The target is reactive intermediate/imine deaminase.

Target sequence: MKEVLFSKDAPVPIGPYSQAIKTGNLIFLSGQIGINPSTGSLFTTLEEQFHQIMKNIQAILKISNASLDSIIKTTIFITNMSEFPQINDLYKQYFTSSFPARSTVEVSKLPKSALIEIEAIAWAP

Starting nanobody sequence: EVQLVESGGGVVQPGRSLRLSCAASGFSVSGAMMHWVRQAPGKGLEWIGNILGEGFTEYNPSLKSLVTISRDDSTNTLYLQMNSLRAEDTAIYYCARGYAVIVDGTNPYIKADYWGKGTLVTVSS

This is the structural model for those sequences.
Amino acid sequence: MKEVLFSKDAPVPIGPYSQAIKTGNLIFLSGQIGINPSTGSLFTTLEEQFHQIMKNIQAILKISNASLDSIIKTTIFITNMSEFPQINDLYKQYFTSSFPARSTVEVSKLPKSALIEIEAIAWAP
Amino acid sequence: EVQLVESGGGVVQPGRSLRLSCAASGFSVSGAMMHWVRQAPGKGLEWIGNILGEGFTEYNPSLKSLVTISRDDSTNTLYLQMNSLRAEDTAIYYCARGYAVIVDGTNPYIKADYWGKGTLVTVSS
């Protein structure tokens, strides 16, 4: 069984992809950038983009009654690795127990000139 | 308040075409995953297809060659074009705002938070 998930509280897809796919107990979320779903505009600072990404992920997970603590893996794409300490400080605020498995990669460009993009895998029985 | 109002139903001869409309209010159809679903007499709900984003559509494979879903964002209206109508296309046709599409074998179905009241299409010689 494949379940295509859509939350009106996260940005509408800007291409041929789903916000998330659930199969069995696993939820695969598309990478999120810091777009305000109400305005369609990207926030300008890393901190604002980060917080909005986590709100978007949370909104999508809520479709399946899952939370940020359901996340088992994140992949973080950034355009400037010097921001890594700030990202760690922001990241740790969103998990109440164990942290997800994680990769962090510096890339040359992200969609809409975003500073950060995060994709996630969650487990929701 | 969210409201969905279907129109365009009626009696139509086999082999003809028909276009149904769904006028939405209380939200923007361009920011939602919008669906058409039908229910034939004595049958369960049958998902026809959806539209979201910049006009990306998905269809029930069994109906893909017979229907077209489109949207006019300036009038906040969803359309269903049906061609080569047959007696088995007699049904109540609903539009809906959905948040999931479940694909399990040949009978996709949706989870939706708002449904229209439907419009009856009768295909009769």

All structures and binding outcomes described here come from computation, and none has been measured.

What happens if the binder takes Y99->L in CDR3, counting residues sequentially along each chain?

Prediction: The variant scores below the starting design, which remains the current lead. Y99 forms a backbone-to-backbone hydrogen bond with target F6 and rests against target I63. With leucine, the calculation finds no reliable placement for the binder. Leucine has the same backbone groups, so the loss may reflect support that the larger aromatic side chain provides.

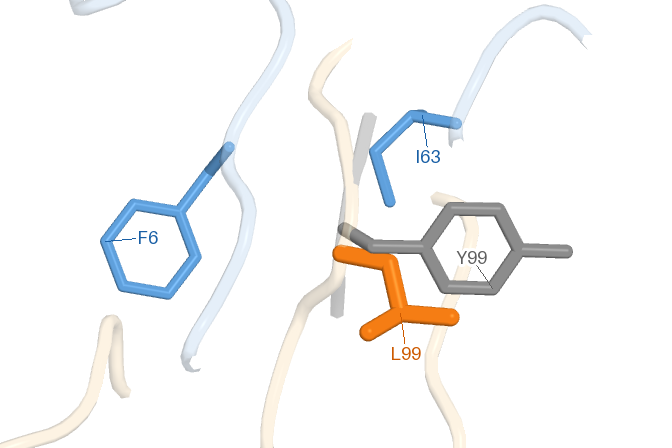
Y99->L beside target F6 and I63, with the old side chain in gray, the new one in orange and target residues in blue. In every panel, a dashed line is a polar contact in that particular model; the text goes by what most predictions agree on, which may be fewer bonds.

How does G55->D, in CDR2, fare?

Prediction: It is disfavored by the calculation and is set aside. Binder G55 has no consistent contact with the target, and the aspartate variant cannot be positioned with confidence, so contacts do not explain the result. Glycine permits backbone angles that other residues adopt less easily, and the loop may need that freedom.

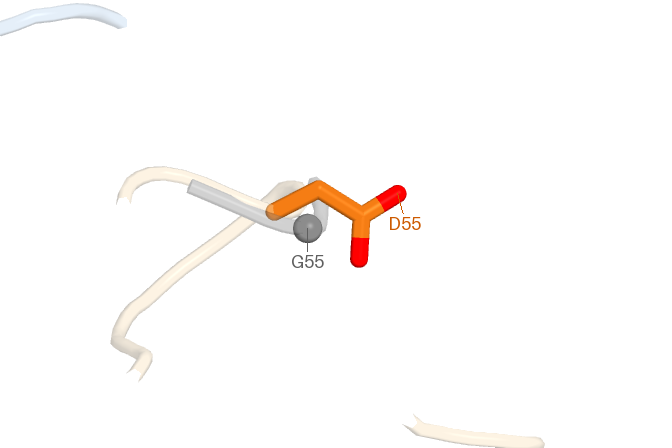
G55->D, with no target residue near enough to be drawn.

What comes of making S30->E + G31->M together in CDR1?

Prediction: Predicted affinity rises, and this variant becomes the current lead. Binder position 30 only grazes target V12, whether it holds serine or glutamate. G31 just brushes target F6 and V12, whereas M31 packs against V12. A flexible hydrophobic side chain meeting a valine is a plausible source of the gain, but neither replacement is tested alone, so the credit belongs to the pair.

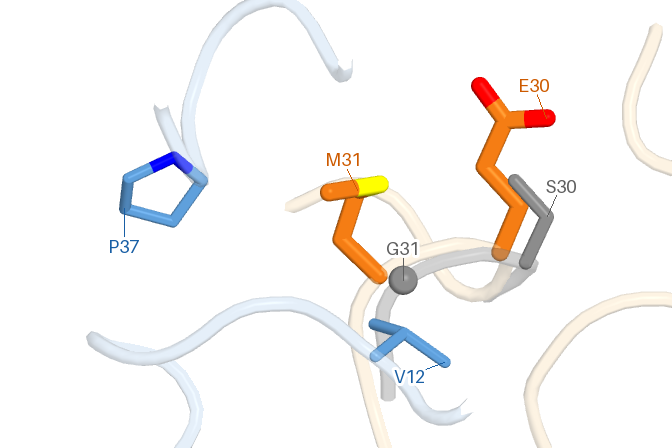
S30->E + G31->M, shown with target V12 and P37.

What does A32->L do, one step further along CDR1?

Prediction: Predicted affinity falls sharply, and the current lead keeps its alanine. Binder A32 lies at the edge of contact with target F6. The leucine variant yields no dependable complex, so its contacts cannot be read. One possibility is that this spot has room for a methyl group and little more.

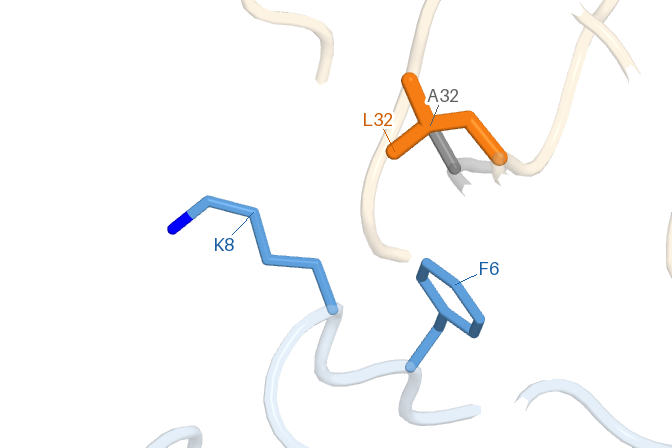
A32->L, shown with target F6 and K8.

How does the complex respond to V103->Y in CDR3?

Prediction: The replacement is predicted to stabilize the complex and is carried forward. Binder V103 makes a main-chain hydrogen bond with target K2. Y103 keeps that bond and adds packing against K2 and V4, whose side chains sit on the same face of a target strand. The broad ring probably suits the surface formed by the valine and the hydrocarbon stem of the lysine.

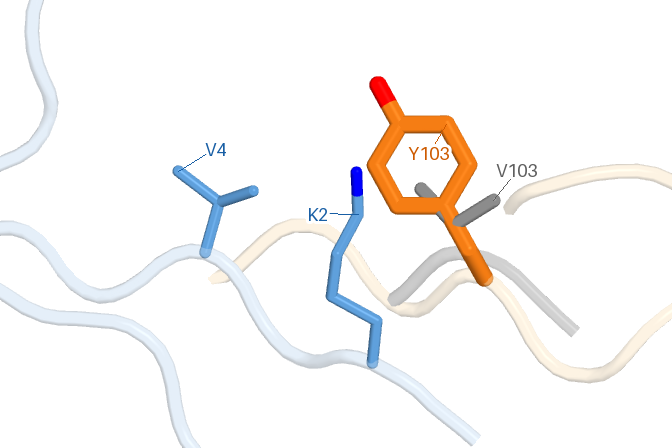
V103->Y, shown with target K2 and V4.

Where does L52->V, in CDR2, leave the design?

Prediction: The variant scores above the current lead and takes its place. Binder L52 lies against target F6 and P13. V52 retains F6 and gives up P13, while binder F56 gains packing against target I14. The shorter side chain may let CDR2 settle more closely on this target loop, so that a contact lost at one position is repaid at another.

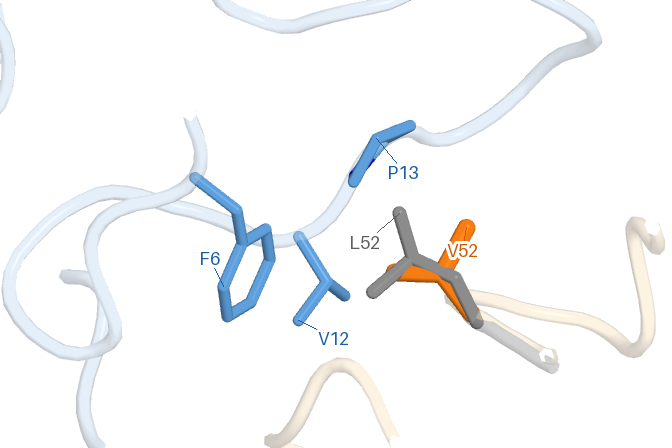
L52->V, shown with target F6, V12 and P13.

What follows from Y103->Q + K111->Y, both in CDR3?

Prediction: The pair is strongly disfavored by the calculation, and neither replacement is kept. Binder Q103 preserves the backbone bond to target K2 but loses the tyrosine's packing on K2 and V4. Binder K111, which forms a salt bridge with target E3 in the starting design, only skims it in the current lead, and Y111 makes no lasting target contact. Losing the ring at 103 is a likely cost, though the change at 111 may also contribute.

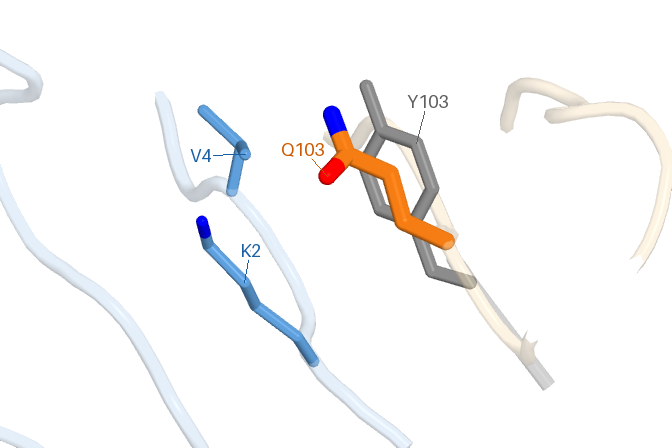
Y103->Q, shown with target K2 and V4.

And what of V52->W + Y103->E, spanning CDR2 and CDR3?

Prediction: Predicted affinity decreases steeply, and the current lead stands. At binder position 52, tryptophan trades the valine's contact with target F6 for target V12 and P13. E103 holds the backbone bond to target K2 and forms a salt bridge with it, but the packing of Y103 on K2 and V4 is gone. Binder V101 now packs against target V4.

The new contacts apparently do not make up for the old. An exposed salt bridge often yields little because water already solvates both charges well, and tryptophan may be too bulky for its site. The variant does not separate these effects.

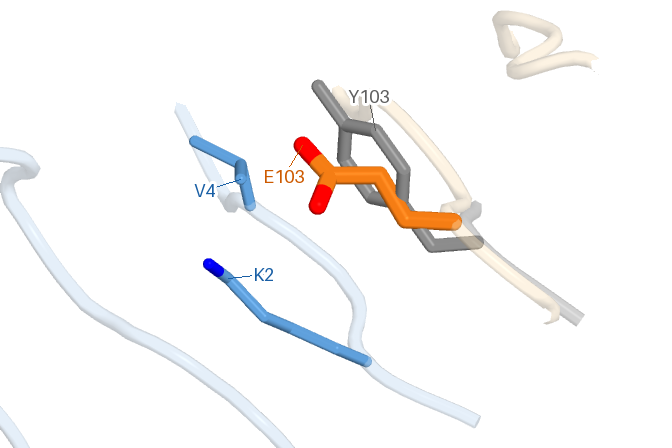
Y103->E, shown with target K2 and V4.

How does Y99->L perform when it is made on the current lead?

Prediction: It is predicted to destabilize the complex, so tyrosine stays. This time the contacts can be read, and binder L99 keeps both the backbone bond to target F6 and the packing against target I63. The partners alone therefore do not explain the loss. Tyrosine may cover the isoleucine more fully or hold CDR3 in shape better, and either would fit both tests of this replacement.

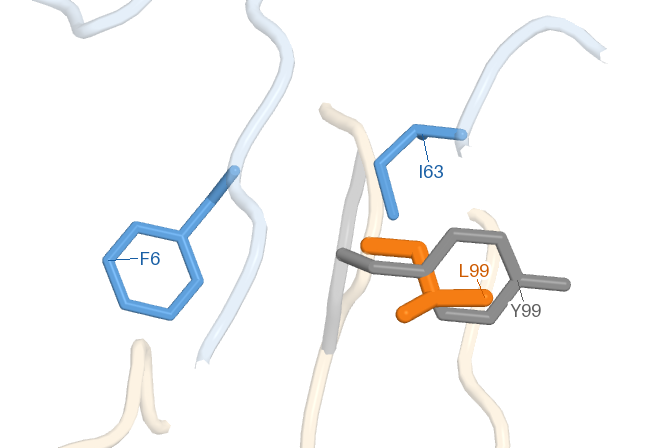
Y99->L, shown with target F6 and I63.

What is the effect of F56->Y in CDR2?

Prediction: Predicted affinity is essentially unchanged, and the current lead retains phenylalanine. Binder F56 lies across target I14, G15 and P16, while Y56 covers G15 and P16 without the I14 contact. Glycine and proline offer a good surface for a flat ring, and either ring seems able to use it. The added hydroxyl brings no evident benefit.

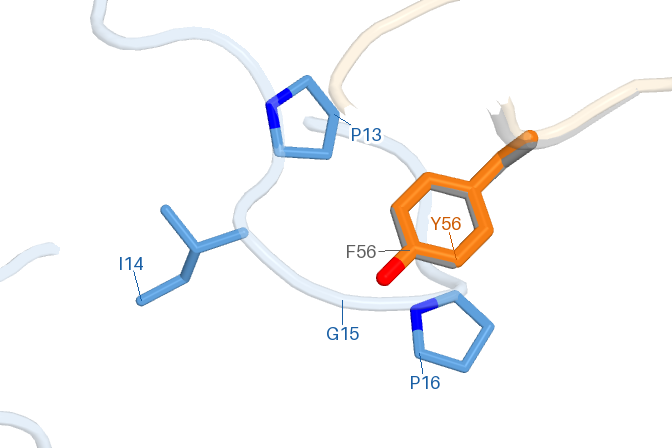
F56->Y, shown with target P13, I14, G15 and P16.

What does the calculation make of D113->W in CDR3?

Prediction: The variant scores below the current lead and is dropped. Binder D113 has no persistent contact with the target, whereas W113 packs against target K8. That added contact does not account for the outcome. The aspartate may help organize the base of CDR3, or the indole may be awkward to accommodate there.

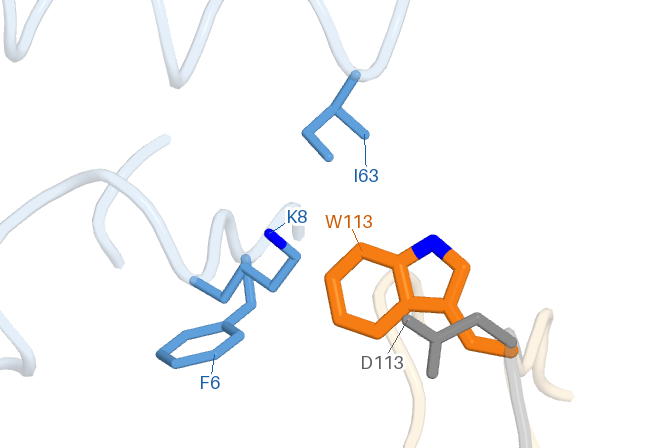
D113->W, shown with target F6, K8 and I63.

How does the CDR3 combination Y99->L + D104->K compare?

Prediction: Predicted affinity falls, and both replacements are left behind. Binder L99 again keeps the tyrosine's backbone bond to target F6 and its contact with target I63. K104 packs against target M1, which D104 only brushes, and binder K111 regains its salt bridge with target E3. Since Y99->L is disfavored alone, the simplest reading is that these additions do not offset it. The effect of K104 by itself remains unknown.

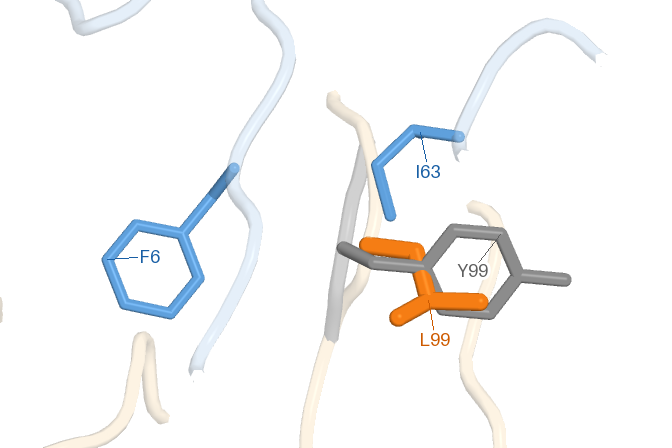
Y99->L, shown with target F6 and I63.

What happens with A32->F + R97->W, in CDR1 and CDR3?

Prediction: The variant scores far below the current lead, which is retained. Beforehand, binder A32 makes only glancing contact with target F6, as binder R97 does with target K8. With both aromatic residues in place, no trustworthy binding arrangement emerges. Crowding at 32 would agree with the result for A32->L, but a separate cost from replacing the arginine cannot be excluded.

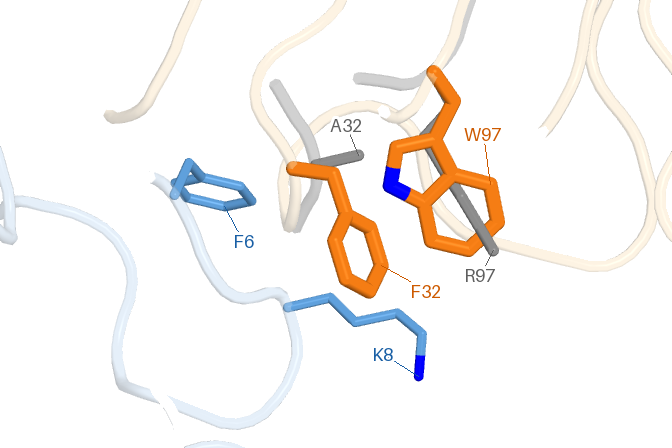
A32->F + R97->W laid onto the earlier design's pose, with target F6 and K8.

What does A100->F bring to CDR3?

Prediction: It is predicted to destabilize the complex greatly, and alanine stays. Binder A100 lightly touches target V4 and L5, and the placement of the phenylalanine variant is too uncertain to assign contacts. Position 100 sits between binder Y99 and V101, which hydrogen-bond to the backbone of target F6 and V4, respectively. A large ring here could prevent the two backbones from pairing.

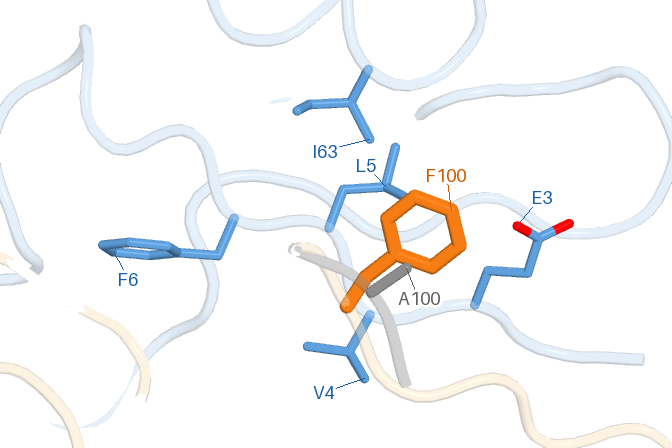
A100->F laid onto the earlier design's pose, with target E3, V4, L5, F6 and I63.

How does V52->M, in CDR2, turn out?

Prediction: Predicted affinity decreases markedly, so valine is kept. Binder M52 packs against target F6 as V52 does, and the salt bridge between binder K111 and target E3 reappears. Nothing in these contacts explains so large a loss. Together with the leucine and tryptophan variants, the result suggests that this site prefers a compact side chain, and that being hydrophobic is not enough.

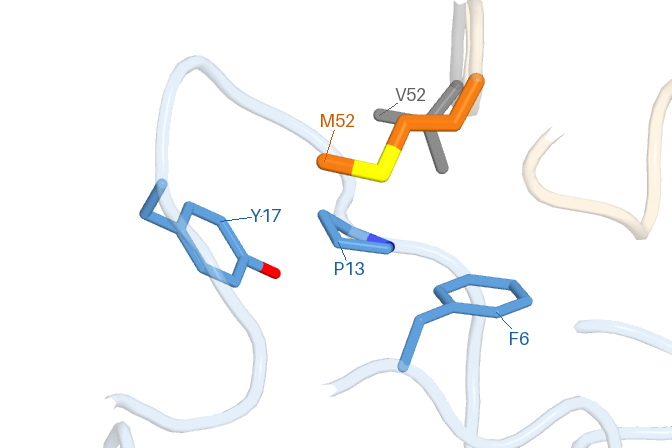
V52->M, shown with target F6, P13 and Y17.

The best design overall carries S30->E + G31->M + L52->V + V103->Y. It scores far above the starting design, and its interface is modelled with confidence.

Final nanobody sequence: EVQLVESGGGVVQPGRSLRLSCAASGFSVEMAMMHWVRQAPGKGLEWIGNIVGEGFTEYNPSLKSLVTISRDDSTNTLYLQMNSLRAEDTAIYYCARGYAVIYDGTNPYIKADYWGKGTLVTVSS

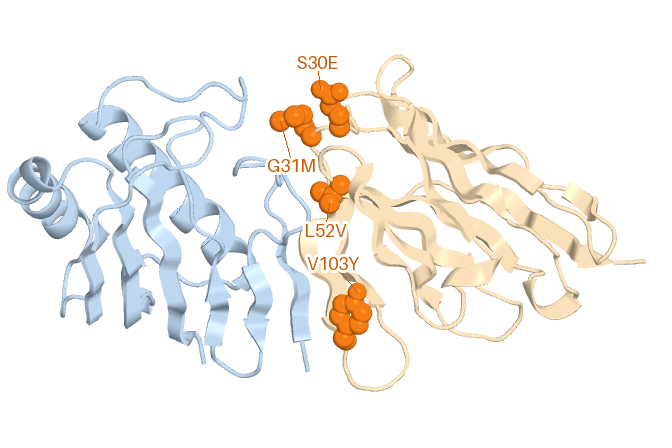
The whole final complex, with the target in pale blue, the binder in pale orange and the side chains that differ from the start as orange spheres.

What, then, does this target want from a binder? The predictions favor a CDR3 that runs along the target's N-terminal strand, with backbone hydrogen bonds from binder Y99, V101 and Y103 to target F6, V4 and K2, respectively. Side chains appear to decide how much that pairing is worth. Tyrosine is favored over leucine at 99, against target I63, and over valine at 103, across target K2 and V4. Binder I102 adds packing against target M1 and E3.

Beside the strand, the favored design sets binder M33 and a compact V52 against target F6. An aromatic ring at binder position 56 covers target G15 and P16, with phenylalanine and tyrosine serving about equally. In CDR1, E30 and M31 are favored as a pair, although the packing of M31 on target V12 is not among the final design's firm contacts.

The predictions argue for keeping binder positions 32 and 100 small, leaving G55 and D113 in place, and avoiding longer side chains at 52. Both variants that put glutamine or glutamate at 103 are strongly disfavored, though each carries a second replacement. An extra contact or salt bridge is no guarantee of higher predicted affinity, since several disfavored variants gain one. What the calculation favors is paired backbones, aromatic rings at 56, 99 and 103, and small side chains where space appears tight.